Mutating a minibinder against A-type ATP synthase subunit F

The target is subunit F of the A-type ATP synthase from Candidatus Hadarchaeia, or possibly one domain of it. Its binding site is a largely hydrophobic surface of strands and a helix, bordered by loops.

Target sequence: MSYKIAVIGDPETVIGFSLAGVSHTHVYRDKNKALGQLEEFLNNREIGLILITHRVVESLGPEFHQVVGKKGLIPLVLKIPDKTGYSPEKDELSDLVRRSVGIEIPVKTEGE

Starting binder sequence: MSKFKKMTKKELIKEMAEIREELLEAVDELADEEGKDEEAKKKILKKIQKLVHKLGEVLIAFNQ

The 64-residue binder lays two helices across this site. Every structure and effect on binding described here comes from computation, not laboratory measurement. Each step mutates the baseline, the best design so far, and is compared with it.

Step 1. Problem: Predict the direction in which I13M shifts affinity. Solution: Downward; predicted affinity drops, and the baseline stays. Ile13, on the binder's first helix, rests against target Leu19. With methionine, the binder cannot be placed reliably, so we can only infer that a compact, branched side chain suits this spot better than a flexible one.

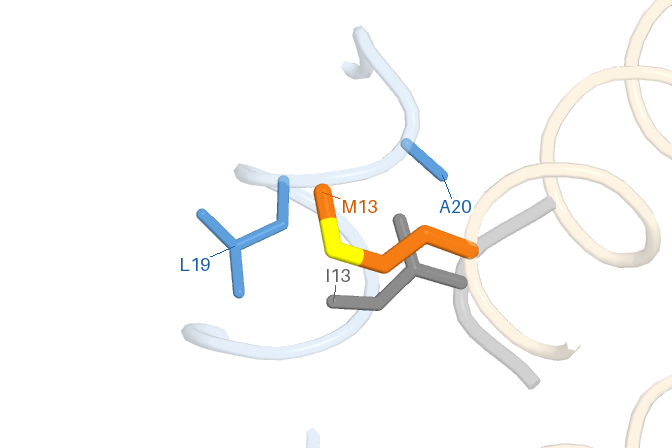
I13M beside target Leu19 and Ala20, with the old side chain gray, the new one orange and target residues blue. Each close-up shows one of several predicted models, with close polar atoms joined by dashes; a bond that most other predictions lack is treated as absent in the text.

Step 2. Problem: Would you expect V27L with I60V to loosen the binder's hold? Solution: No, the modelled hold tightens, and both mutations join the baseline. Binder Leu27 meets target Tyr3, Gly48 and Leu49 as valine does, perhaps filling the space better. On the second helix, the smaller Val60 keeps target Pro81 but gives up Gly85. Elsewhere, binder Asp28 gains target Ser2, and binder Leu45 gains target Leu73 and Ile103. Neither mutation can be credited alone.

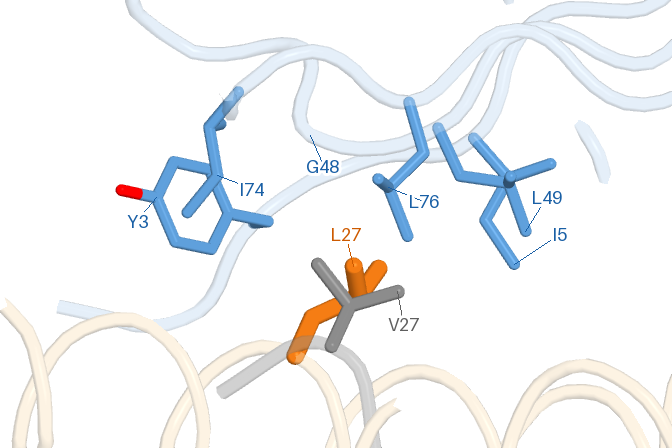
V27L among target Tyr3, Gly48 and Leu49.

Step 3. Problem: Is binding preserved, improved, or reduced following D28E? Solution: Preserved, by prediction, so the baseline keeps Asp28. Either acidic side chain touches target Ser2, suggesting that extra length matters little at this edge.

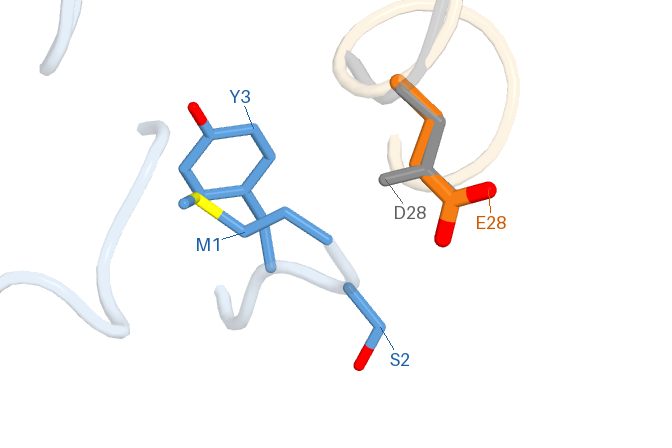
D28E near target Met1, Ser2 and Tyr3.

Step 4. Problem: Rate L27Y with V52I as a modification to the binder. Solution: Very harmful to predicted binding, and the pair is dropped. In the baseline, Leu27 sits against target Tyr3, Gly48 and Leu49, while Val52 covers the target's strand residues Leu51 and Leu78. The mutant has no dependable placement. Either larger side chain might crowd the interface.

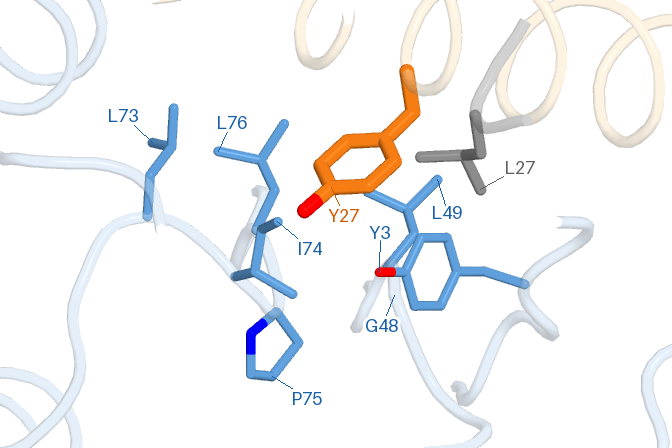
L27Y with target Tyr3, Gly48, Leu49 and Ile74.

Step 5. Problem: Does V60N weaken or strengthen binding? Solution: It greatly weakens computed binding, so Val60 stays. Valine lies against the ring of target Pro81, whereas asparagine only grazes the target loop from Asp82 to Gly85. Binder Met16 also loses target Phe17. A polar amide seems a poor replacement for this nonpolar contact.

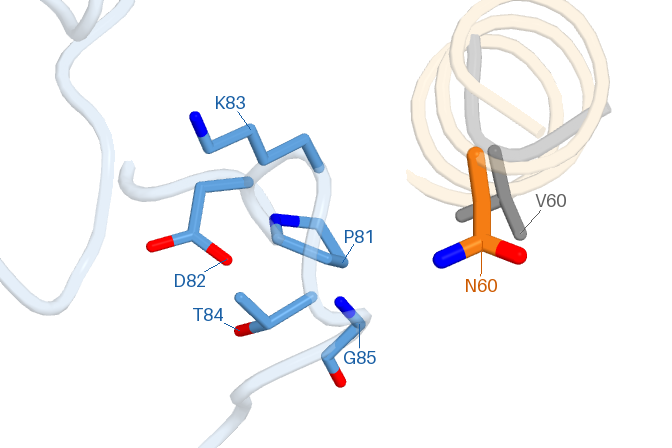
V60N along the target stretch from Pro81 to Gly85.

Step 6. Problem: Predict which way K46G moves affinity. Solution: Neither way; predicted affinity is about the same, and the baseline stands. Binder Lys46 touches target Pro106, while glycine makes no consistent contact. That peripheral interaction appears dispensable.

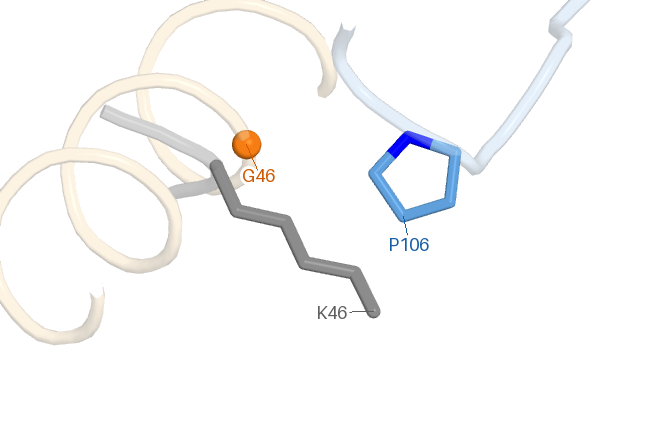
K46G beside target Pro106.

Step 7. Problem: Would you expect R20H to loosen the binder's hold? Solution: Yes, the modelled hold loosens, and Arg20 is retained. Arginine hydrogen-bonds to the backbone of target Ala20 and leans on Gly21. Histidine keeps both interactions and adds target Ile5 and Val22, so the local contacts do not explain the decline. The separation of binder Met16 from target Phe17 may contribute.

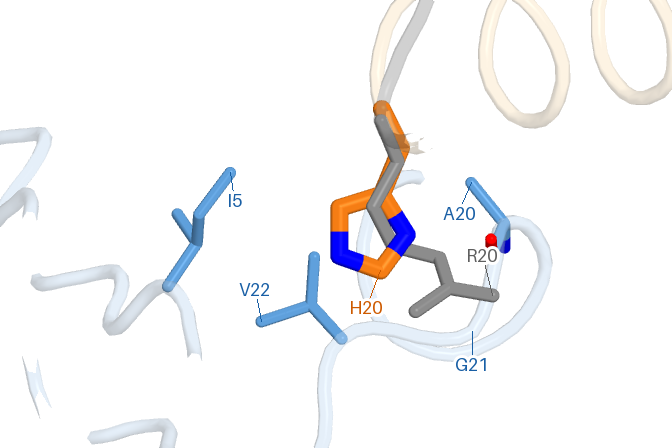
R20H with target Ile5, Ala20, Gly21 and Val22.

Step 8. Problem: Is binding preserved, improved, or reduced following M16I? Solution: Sharply reduced in the prediction, so Met16 stays. Methionine lies along the target helix at Gly16, Phe17 and Ala20. Isoleucine misses that glycine, and binder Leu59 loses target Thr13. Both side chains are hydrophobic, so shape probably matters: branching near the backbone may hinder a close fit between helices.

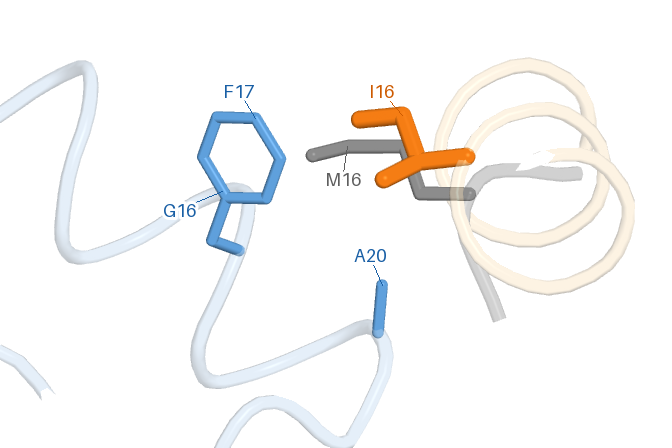
M16I against target Gly16, Phe17 and Ala20.

Step 9. Problem: Rate the combination of L30K and K46R. Solution: Very harmful to expected binding; neither is kept. Baseline Leu30 nestles among target Leu73, Ile74 and Leu76, and Lys46 touches target Pro106. No trustworthy complex emerges for the mutant. Since position 46 tolerates glycine, a charge in the hydrophobic patch is the likelier cause, though L30K is not tested alone.

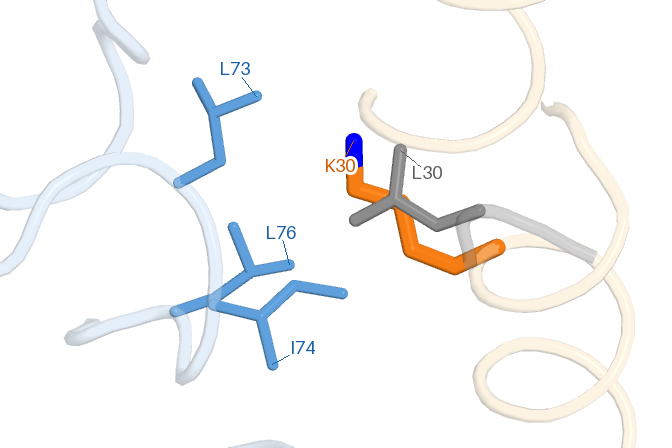
L30K among target Leu73, Ile74 and Leu76.

Step 10. Problem: Does Q49E weaken or strengthen binding? Solution: Neither; computed binding is steady, and Gln49 remains. Glutamine touches target Ile105, while glutamate touches target Leu96 instead. The easy exchange suggests that neither contact anchors the binder.

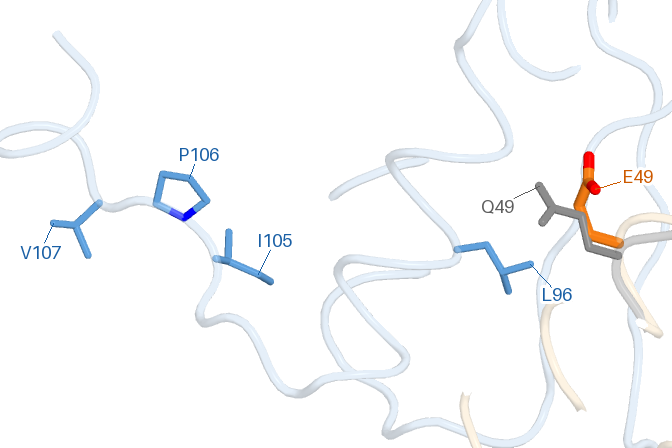
Q49E near target Leu96, Ile105, Pro106 and Val107.

Step 11. Problem: Predict the direction in which L59F shifts affinity. Solution: Upward; predicted affinity rises, and Phe59 enters the baseline. Leucine contacts target Thr13 and Phe17. Phenylalanine keeps both and also reaches target Glu12 and Asp82, so its broad ring plausibly helps by bridging the target's helix and loop. Binder Met16 loses target Gly16 here, suggesting that this loss alone does not explain step 8.

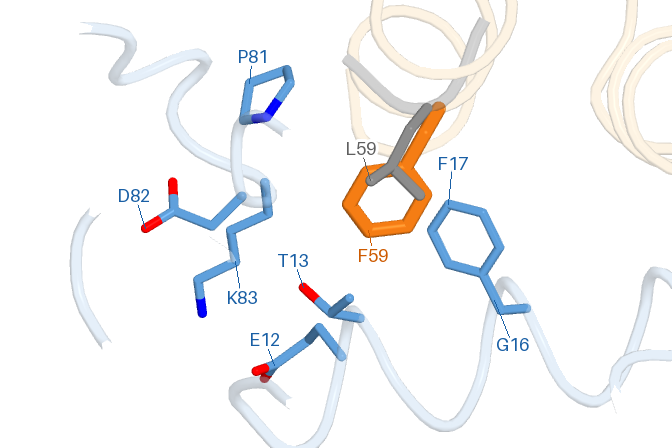
L59F among target Glu12, Thr13, Phe17 and Asp82.

Step 12. Problem: Would you expect N63A to loosen the binder's hold? Solution: No, the modelled hold tightens, and Ala63 is carried forward. Both residues touch target Lys83, but with alanine, neighboring binder Gln64 gains a hydrogen bond to that lysine's backbone. A small, helix-favoring residue may help the binder's end settle against the loop.

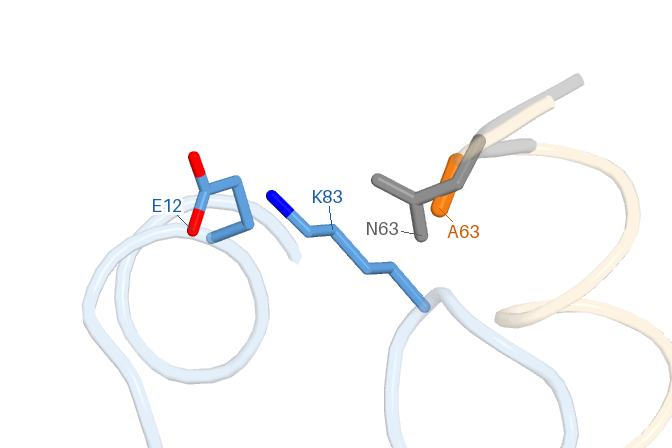
N63A near target Glu12 and Lys83.

Step 13. Problem: Is binding preserved, improved, or reduced following I13W with R20L? Solution: Greatly reduced, by prediction, and the baseline stands. The binder sits differently, with position 13 moving from target Leu19 to Gly16. Binder position 20 trades its hydrogen bond to target Ala20 and its contacts with Gly21 and Val22 for target Ile5. Tryptophan's bulk, the lost hydrogen bond, or both could be responsible.

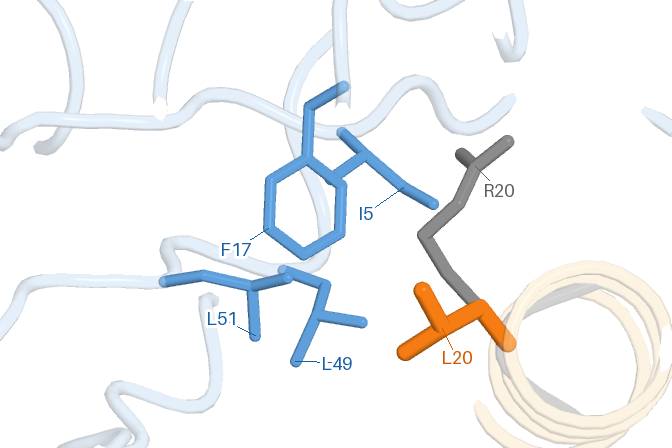
R20L, with the old binder laid onto the new pose, near target Ile5, Phe17, Leu49 and Leu51.

Step 14. Problem: Rate L27Y together with F62D. Solution: Very harmful to predicted binding, and both are discarded. Baseline Leu27 meets target Tyr3, Gly48 and Leu49, and Phe62 covers target Gly16; the mutant's placement is uncertain. The parallel with step 4 casts suspicion on tyrosine, but exchanging an aromatic ring for a short, charged side chain could also be costly.

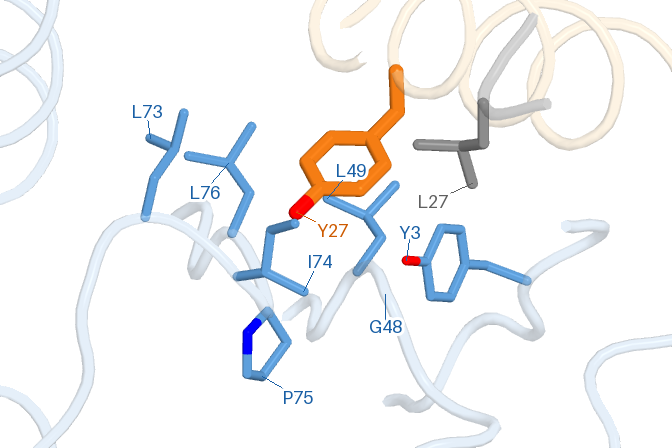
L27Y beside target Tyr3, Leu49, Ile74 and Leu76.

Step 15. Problem: Does E34A with A63N weaken or strengthen binding? Solution: It weakens computed binding, so the baseline is unchanged. Binder loop residue Glu34 only brushes target Leu73, and alanine there finds no lasting partner. Binder Asn63 still touches target Lys83, but the hydrogen bond from binder Gln64 disappears. This mirrors step 12, pointing to A63N as the probable cause.

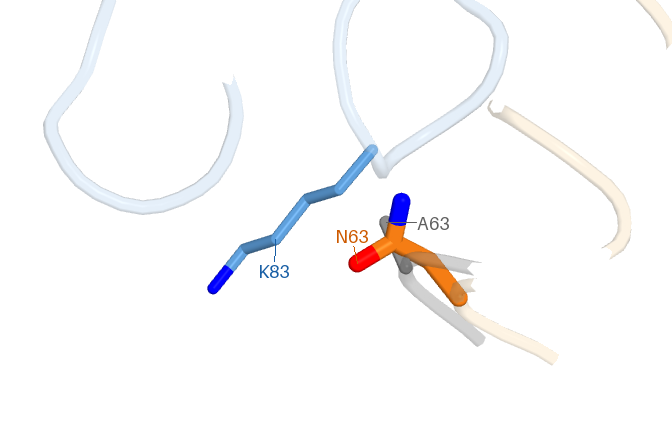
A63N beside target Lys83.

Step 16. Problem: Predict how K41R shifts affinity. Solution: In neither direction; expected affinity is about the same, and Lys41 stays. Lysine skims target Leu73, and arginine forms no stable contact. Swapping one positive side chain for another seems to matter little at the rim.

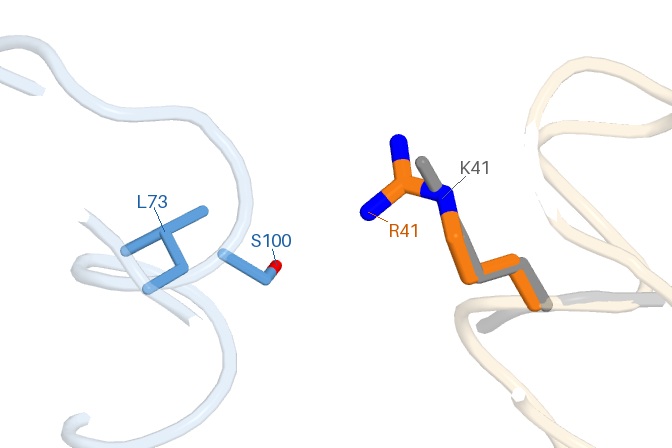
K41R near target Leu73 and Ser100.

Step 17. Problem: Would you expect F59L to loosen the binder's hold? Solution: Yes, the modelled hold loosens greatly, and Phe59 is kept. Leucine retains target Thr13 and Phe17 but loses Glu12, Asp82 and Lys83, and binder Arg20 loses target Val22. The reversal supports the idea that the ring's reach matters.

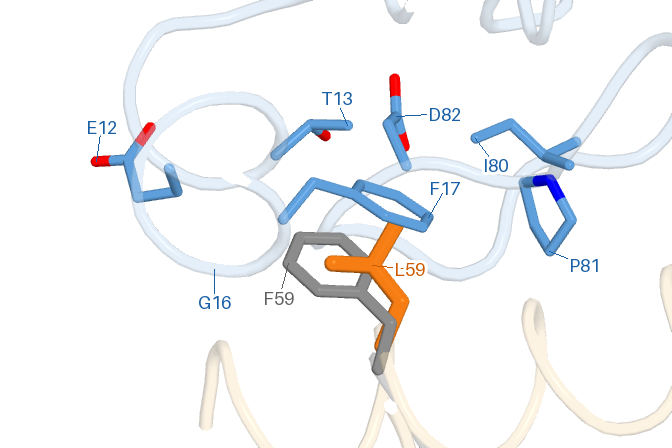
F59L among target Glu12, Thr13, Phe17 and Asp82.

The best design carries V27L, L59F, I60V and N63A. It has a confidently modelled interface and is predicted to bind far better than the starting design.

Final binder sequence: MSKFKKMTKKELIKEMAEIREELLEALDELADEEGKDEEAKKKILKKIQKLVHKLGEVFVAFAQ

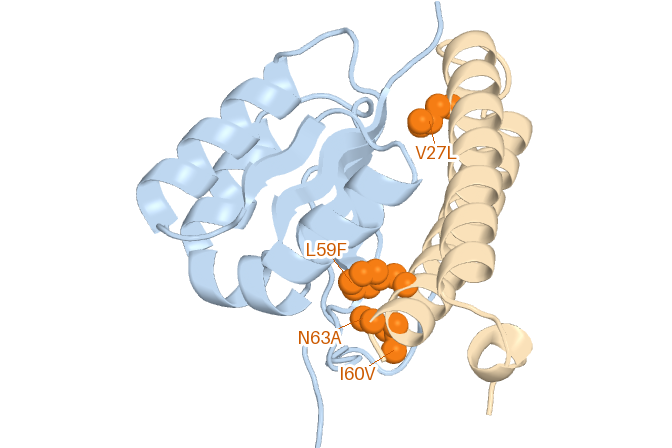
The final complex, with the target pale blue, the binder pale orange and the side chains that differ from the start as orange spheres.

Against this target, the predictions favor a closely fitted hydrophobic face. Binder Leu23, Leu24, Leu27, Leu30, Leu45, Ile48 and Val52 cover the target's strands and adjoining loops, although none is mutated alone. Along the target helix, the preferred binder residues are a branched Ile13, an unbranched Met16 and an Arg20 that hydrogen-bonds to the backbone, with Phe62 covering target Gly16. Near the target's Pro81 to Lys83 stretch, the predictions favor an aromatic ring at binder position 59, a nonpolar side chain at 60 and a small alanine at 63, which appears to let Gln64 bond to the target backbone.

Binder positions 28, 41, 46 and 49 tolerate the single mutations tried without gaining from them. The predictions argue against methionine at 13, isoleucine at 16, histidine at 20, leucine at 59 and asparagine at 60 or 63. With less certainty, because the evidence comes from paired mutations, they also discourage bulky aromatics at 13 and 27, leucine at 20 and charges at 30 and 62.